# Fitting a minibinder to a tail tube protein

An arginine sits on a strand of our target, a tail tube protein from a marine metagenome, surrounded by acidic and aromatic neighbors. The starting design, an 86-residue minibinder, meets it with two aspartates and a methionine from helix 2. Helix 1 lies against the target's N-terminal segment, while helix 3 reaches nearby strands and loops.

Target sequence: MFDISRYFRKGGNNSIEFKNGANLSYAGPSHTLVNSGTELDRWYVGEFMGAEYTITCDVDTNRKEVIKALTTASPNKANIVVYGRSNLGDDLLELEVVVTDSFFSLVAYPREQDDSTVIQGAKMIFSANYYKTLNEATAS

Starting binder: SREEEKKEVEEALEEIKELMEELRKIKNDKEMKGYAEFLIAGISKAIGDVDMEVDHNENLQEYKEDVKELLEDFLELRKEVKKALQ

Backbone model:
Amino acid sequence: MFDISRYFRKGGNNSIEFKNGANLSYAGPSHTLVNSGTELDRWYVGEFMGAEYTITCDVDTNRKEVIKALTTASPNKANIVVYGRSNLGDDLLELEVVVTDSFFSLVAYPREQDDSTVIQGAKMIFSANYYKTLNEATAS
Amino acid sequence: SREEEKKEVEEALEEIKELMEELRKIKNDKEMKGYAEFLIAGISKAIGDVDMEVDHNENLQEYKEDVKELLEDFLELRKEVKKALQ
């Protein structure tokens, strides 16, 4: 569901966070994991050069995962580093990033599970902080 | 439903256009530079979200051109605003 309020919220005491100029905070929609990959997020690389993500995946009572990832992108390429992963058993997600037509895409894929247990259909959400492109000459 | 999905996208596109009009109203106001940059970031993210949603849904393929046109209009406005507020 599209909801413009997800992009604009009152800063309250946190108007300084906007003065830091470093990021826009965002809470993404719920996604369902499919075997062919589920695109979680997409943004214009002319405006942002990277994002820090917290991604959660929920299959059932004992199969849950929280991931911390840092991404960087330009019009020509993207990179991701997963720097934190907490789960209750086996790893659930594989994350990939790509830039196509000046848009960064974050895509989640299910990892193989030992007992052929399918995690397709798992629910995912994320939150992100986006970092602005600083040099406009390199944005294109 | 198909009709509900179409209505939601149309509403999203209209909301983005309204934010672009707000941005136009302040584009020459250097005292509002921080708010203008906030609007630019928010609109940029909103367009990315709608672009992704339209791309992923067979029922919404008729909106792909509308999104592309909106993006082009936004990029021109963004360029204009950034120049004006230097």

Every structure and every effect on binding described here comes from computation, not experiment. Each variant mutates the running best binder and is compared with it, and mutations carry forward only when the variant takes its place.

## The acidic side chains

Problem: Binder H56, on helix 2, hydrogen-bonds to target E39. Binder R78, on helix 3, pairs with target E47 and E136 and hydrogen-bonds to the G46 backbone. True or false: with H56E and R78K, the binder no longer binds as well as the starting design.

Solution: True, predicted binding is far weaker. E56 puts negative charge beside target E39, and K78 keeps only the salt bridge to target E47. Repulsion and the loss of arginine's branched head probably both contribute.

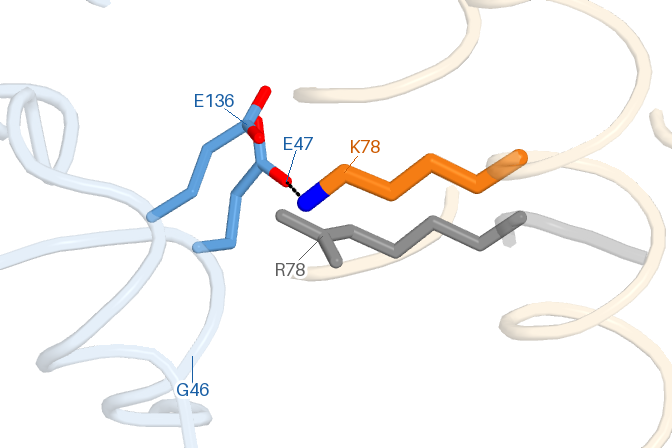
R78K near target G46, E47 and E136, with the old side chain gray, the new one orange and target residues blue. Here and below, any dashes link polar atoms that lie close in one sampled model; the description keeps to bonds found in a majority of the models.

Problem: Binder H56 also rests against its hydrogen-bond partner, target E39. How would H56N alone change the interaction?

Solution: It is predicted to strengthen it, and H56N joins the running best. The small, neutral amide keeps the hydrogen bond but gives up the packing, so the contacts do not explain the gain.

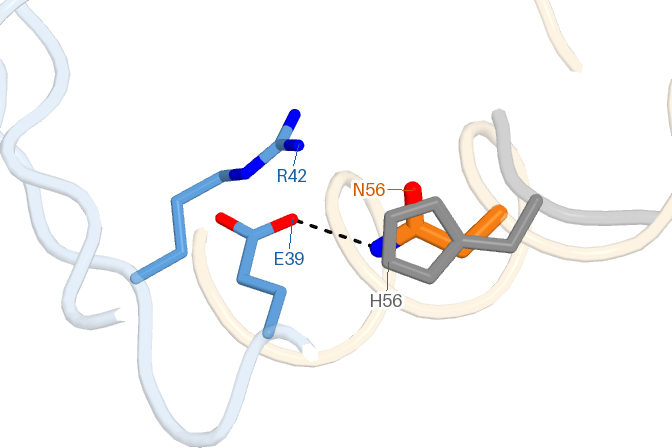
H56N beside target E39 and R42.

Problem: In the running best, binder E15 on helix 1 has no stable partner, while R78 holds target G46, E47 and E136. True or false: E15D with R78E would favor binding.

Solution: False, the pair is expected to disfavor it heavily. D15 remains unengaged, and E78 faces target E47 and E136 with their own charge. Turning salt bridges into repulsion is the likely cause.

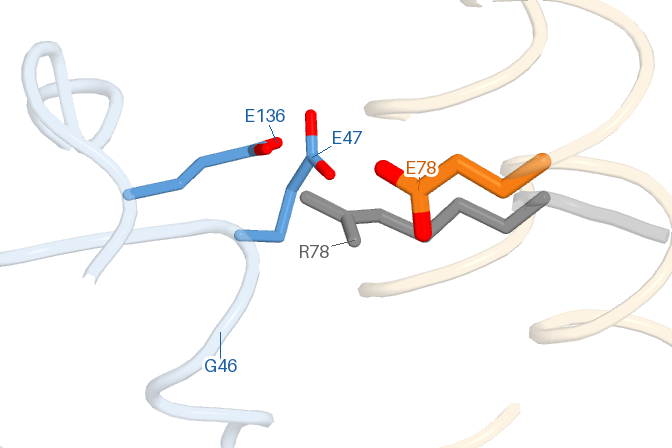
R78E with target G46, E47 and E136.

## The tyrosines around target D41

Problem: Binder K45, on helix 2, lies against target Y26 and Y130 and pairs with D41. Binder E15 is unengaged. True or false: with E15K and K45R, binding falls short of the running best.

Solution: True, and the computed drop is large. R45 keeps the salt bridge and adds hydrogen bonds to target Y130 and the R42 backbone. However, the binder shifts and loses packing against target F8 and F18, perhaps to accommodate the larger side chain.

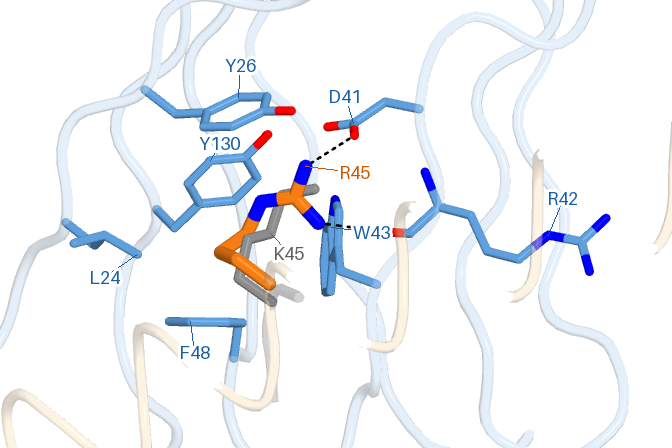
K45R among target L24, Y26, D41, R42, F48 and Y130.

Problem: Binder D49, on helix 2, hydrogen-bonds to target Y26 but sits near the similarly charged D41. How would D49Y, with E15M at the free helix 1 position, change the interaction?

Solution: The prediction is a weaker interaction. M15 meets target I4 and S5, while Y49 reaches target F2, P29 and the M1 backbone. These additions may not repay the lost hydrogen bond to target Y26.

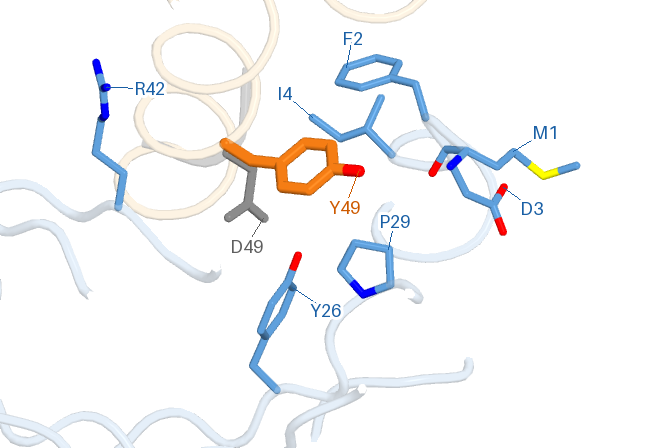
D49Y near target M1, F2, Y26 and P29.

Problem: Binder D49 bonds to target Y26, and binder D55 both leans on and pairs with target R42, the strand arginine. True or false: D49W with D55E would favor binding over the running best.

Solution: False, modelled binding is much poorer. E55 keeps the salt bridge without the packing, and W49 only grazes target Y26, P29 and R42. The shorter originals seem to fit these polar partners better.

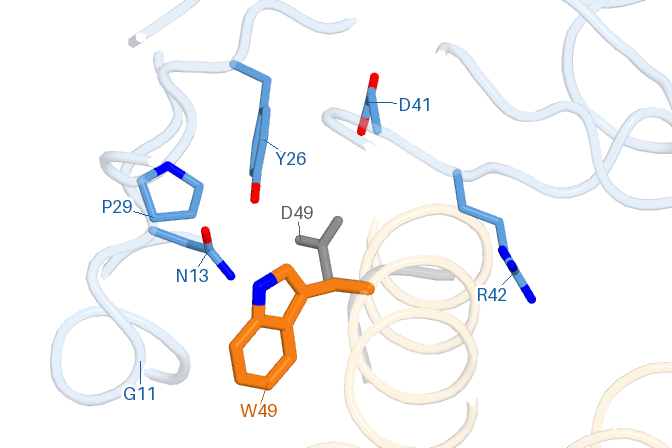
D49W near target Y26, P29, D41 and R42.

## Hydrophobic surfaces and their edges

Problem: Binder L19, on helix 1, touches target F8, while Y35 on helix 2 has no lasting contact. True or false: L19K with Y35L leaves the binder weaker than the running best.

Solution: False, it is predicted to bind about as well, and neither mutation is kept. K19 lies against target I4 and F8, and L35 finds target I16. Lysine's hydrocarbon stem may stand in for leucine.

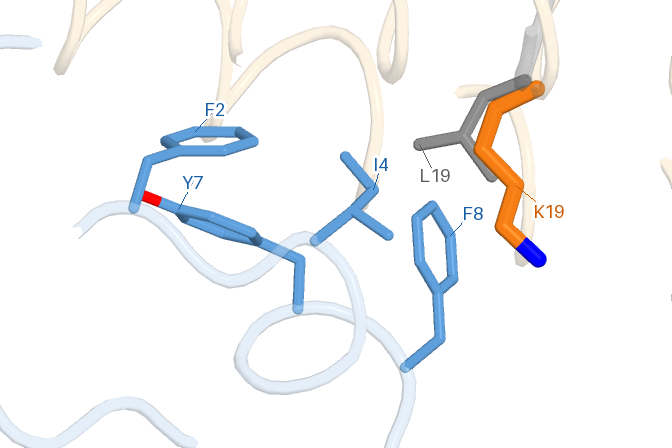
L19K beside target F2, I4, Y7 and F8.

Problem: On binder helix 2, A41 touches target F48, and G48 just brushes target R42 and F103. How would A41S with G48A change the interaction?

Solution: It strengthens in the model, and both mutations enter the running best. S41 keeps its packing and adds a hydrogen bond to target E47. A48 settles against target R42, W43 and F103, and alanine also generally stabilizes helices better than glycine. Either mutation, or both, could be responsible.

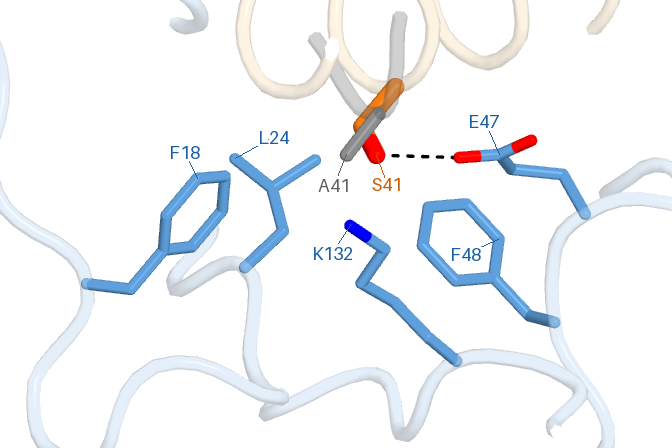
A41S near target E47, F48 and K132.

Problem: Binder E37, on helix 2, now only skims target K132, and L71 on helix 3 rests on target F103. True or false: relative to the running best, E37K with L71F would favor binding.

Solution: True, predicted binding improves, and both are carried forward. K37 remains marginal, while F71 contacts target Y44 as well as F103. A ring spanning these aromatics is the plausible explanation, although this variant does not isolate it.

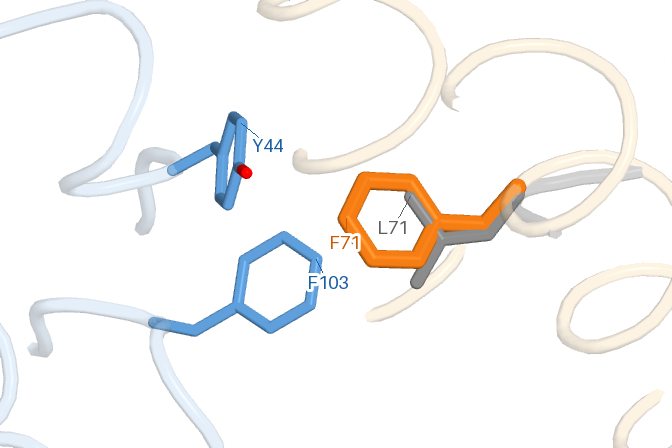
L71F with target Y44 and F103.

Problem: Binder A46 lightly touches target Y7, and binder A48 sits against target R42, W43 and F103. True or false: A46G with A48Q binds less well than the running best.

Solution: True, according to the prediction. G46 merely grazes target I4. Q48 keeps the same neighbors, but the binder moves and N56 loses its hydrogen bond to target E39. Glutamine may be too bulky here, or glycine may loosen helix 2.

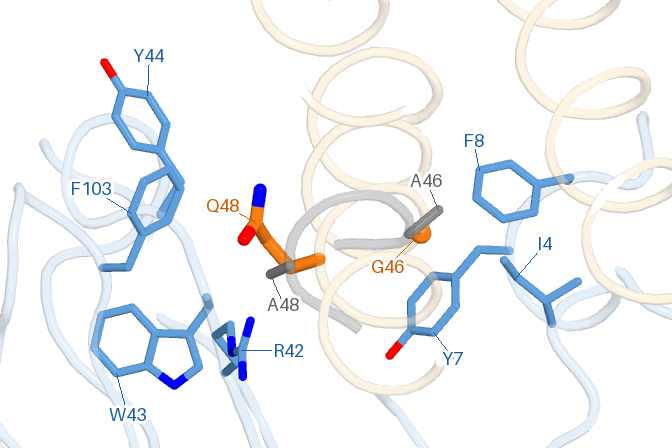
A48Q and A46G near target I4, Y7, R42, W43 and F103.

Problem: Binder A12, on helix 1, currently has no firm contact, whereas F71 spans target Y44 and F103. What would A12R with F71A do to the interaction?

Solution: They are expected to weaken it greatly. Neither new residue holds on to the target. Alanine is probably too short to reach the aromatic surface that leucine and phenylalanine both touch.

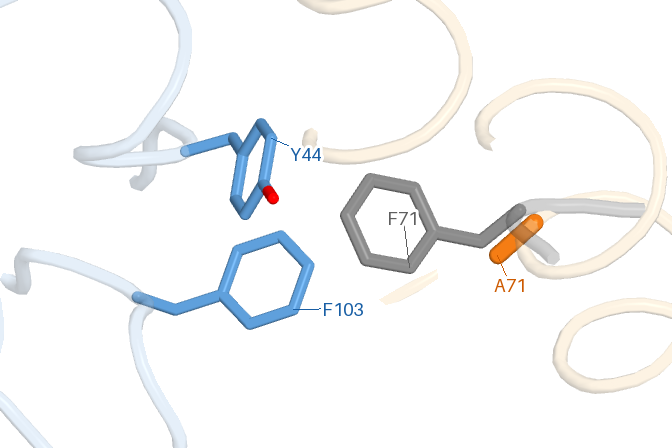
F71A opposite target Y44 and F103.

## The R42 strand and the neighboring loop

Problem: Binder M52 lies along target E39, L40, D41 and R42, and binder D55 pairs with that arginine. True or false: M52W with D55Y would improve on the running best.

Solution: False, computed binding falls sharply. W52 contacts target H31, E39 and R42 but leaves L40 and D41, Y55 cannot form the salt bridge, and the binder is displaced. Large rings may suit this charged strand less than flexible methionine and acidic aspartate do.

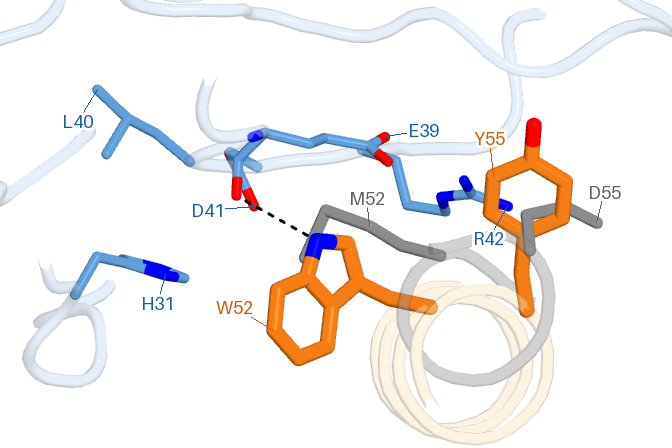
M52W and D55Y along target H31, E39, L40, D41 and R42.

Problem: Binder L19 touches target F8, and binder D49 bonds to target Y26 close to D41. True or false: with L19A and D49N, the binder no longer matches the running best.

Solution: False, predicted binding is about the same, and the running best stands. A19 touches target F2 instead, while N49 keeps the hydrogen bond without the like charge. That repulsion may be minor, or the two mutations may offset each other.

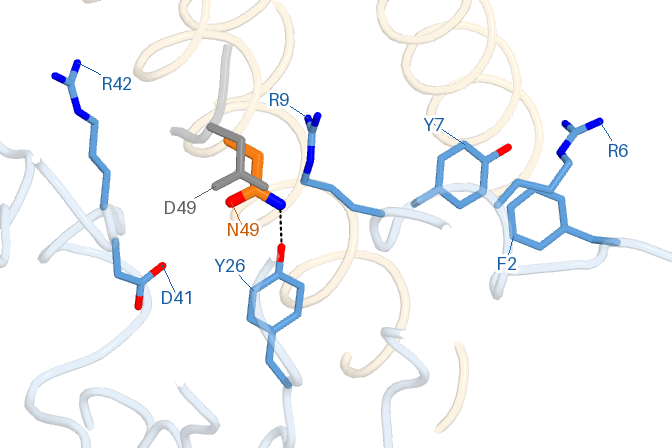
D49N near target Y7, Y26, D41 and R42.

Problem: Binder L39, on helix 2, has no regular partner at this stage, while R78 engages target loop residues G46, E47 and E136. How would L39W with R78P change the interaction?

Solution: The modelled interaction weakens. W39 reaches target I16 and the binder repositions, gaining contacts with target F2 and Y7, but P78 loses all of arginine's partners. That loss probably dominates, and proline may also distort helix 3.

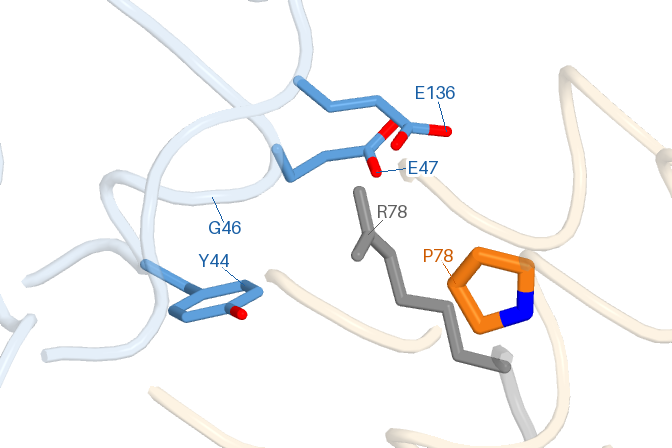
R78P near target Y44, G46, E47 and E136.

## The target's N-terminal segment and nearby aromatics

Problem: Binder E15 makes no persistent contact with the target. True or false: E15Y alone would favor binding.

Solution: False, binding is predicted to be essentially unaffected, and the mutation is not kept. Y15 finds no lasting partner either, which suggests that this position is peripheral.

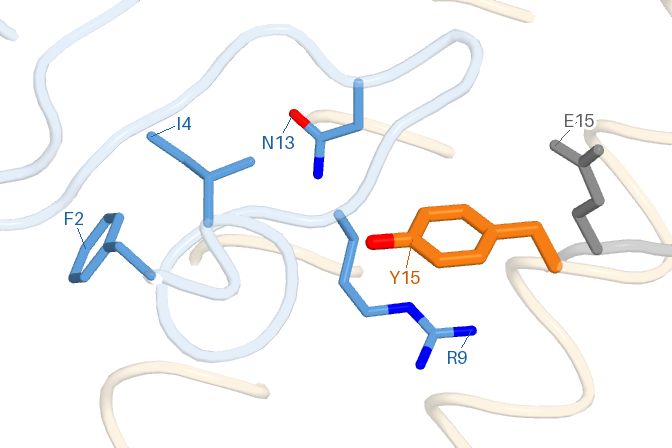
E15Y with target F2, I4, R9 and N13.

Problem: Binder K45 now lies among target L24, Y26 and Y130, bonding to D41 and the R42 backbone. On helix 3, binder L75 touches target Y44. True or false: K45R with L75M binds less well than the running best.

Solution: True, predicted binding declines. M75 still touches target Y44. R45 keeps lysine's polar bonds and adds one to target Y130, but trades L24 and Y26 for Y7 and F48, while binder S41 loses its contact with F48. Both variants containing K45R fare worse, hinting that lysine fits better, though neither tests it alone.

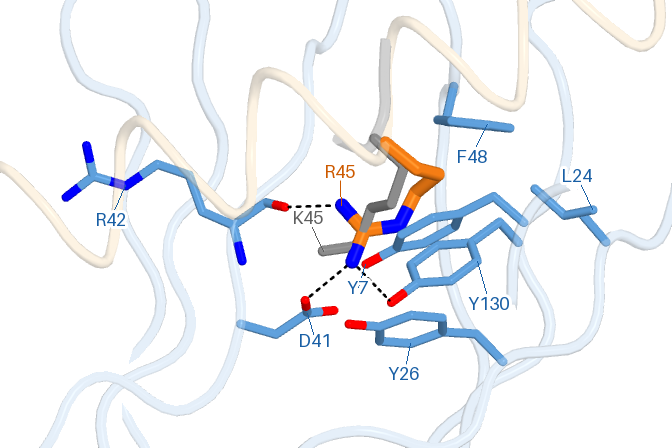
K45R among target Y7, L24, Y26, D41, F48 and Y130.

Problem: Binder F38, on helix 2, has only glancing contact with target Y7, F8 and L24. How would F38V change the interaction?

Solution: Little change is predicted, so F38 stays. The binder shifts, and V38 brushes target F8 and I16. Such a loosely engaged ring apparently contributes little.

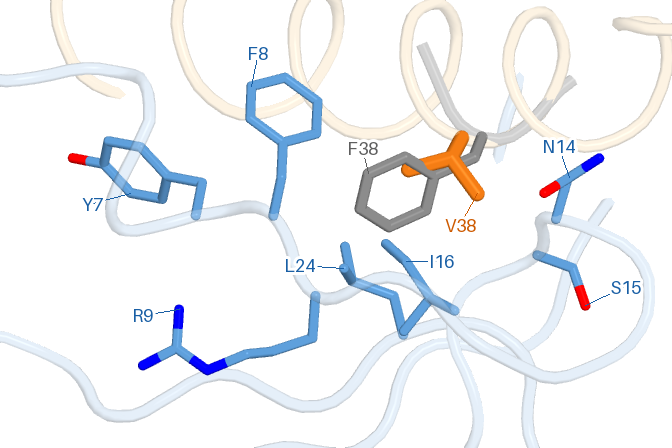
F38V near target Y7, F8, I16 and L24.

## What this target wants from a binder

The overall best design carries E37K, A41S, G48A, H56N and L71F. It is predicted to bind far better than the start, with a confidently modelled interface.

Final binder: SREEEKKEVEEALEEIKELMEELRKIKNDKEMKGYAKFLISGISKAIADVDMEVDNNENLQEYKEDVKELFEDFLELRKEVKKALQ

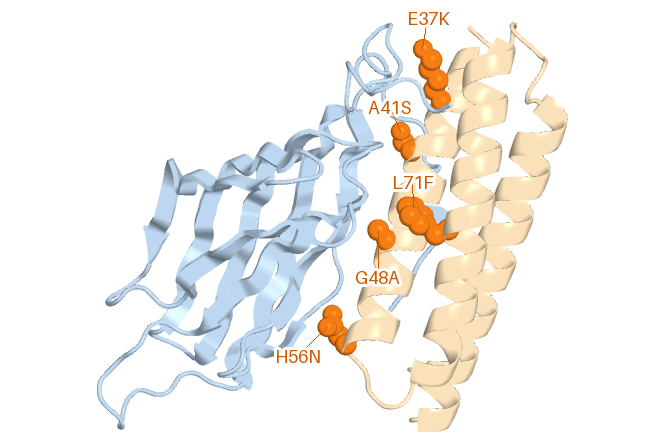
The final complex, with the target pale blue, the binder pale orange and side chains that differ from the start as orange spheres.

The predictions favor a helix 2 that closely follows the strand around target R42. On the binder, that means acidic D51 and D55 to pair with the arginine, flexible M52 along the strand, and a small alanine at 48. Lysine at 45 appears to suit target D41 and its surrounding tyrosines. Compact polar side chains supply hydrogen bonds: serine at 41 to target E47, aspartate or asparagine at 49 to target Y26, and asparagine at 56 to target E39. Only that last choice is shown to help on its own.

On helix 3, the predictions favor phenylalanine at 71 against target Y44 and F103, with hydrophobic L75 alongside. Binder R78 ties together target G46, E47 and E136, and binder K82 adds a salt bridge to E136. Binder positions 15, 19, 35 and 38 look more forgiving.

The predictions argue against acids facing the target's glutamates, replacing binder K45 or R78, shrinking position 71 to alanine, and adding bulk at 48, 49, 52 or 55, although these lessons come from paired mutations. New contacts are no guarantee of better predicted binding, especially when they cost an existing hydrogen bond or salt bridge.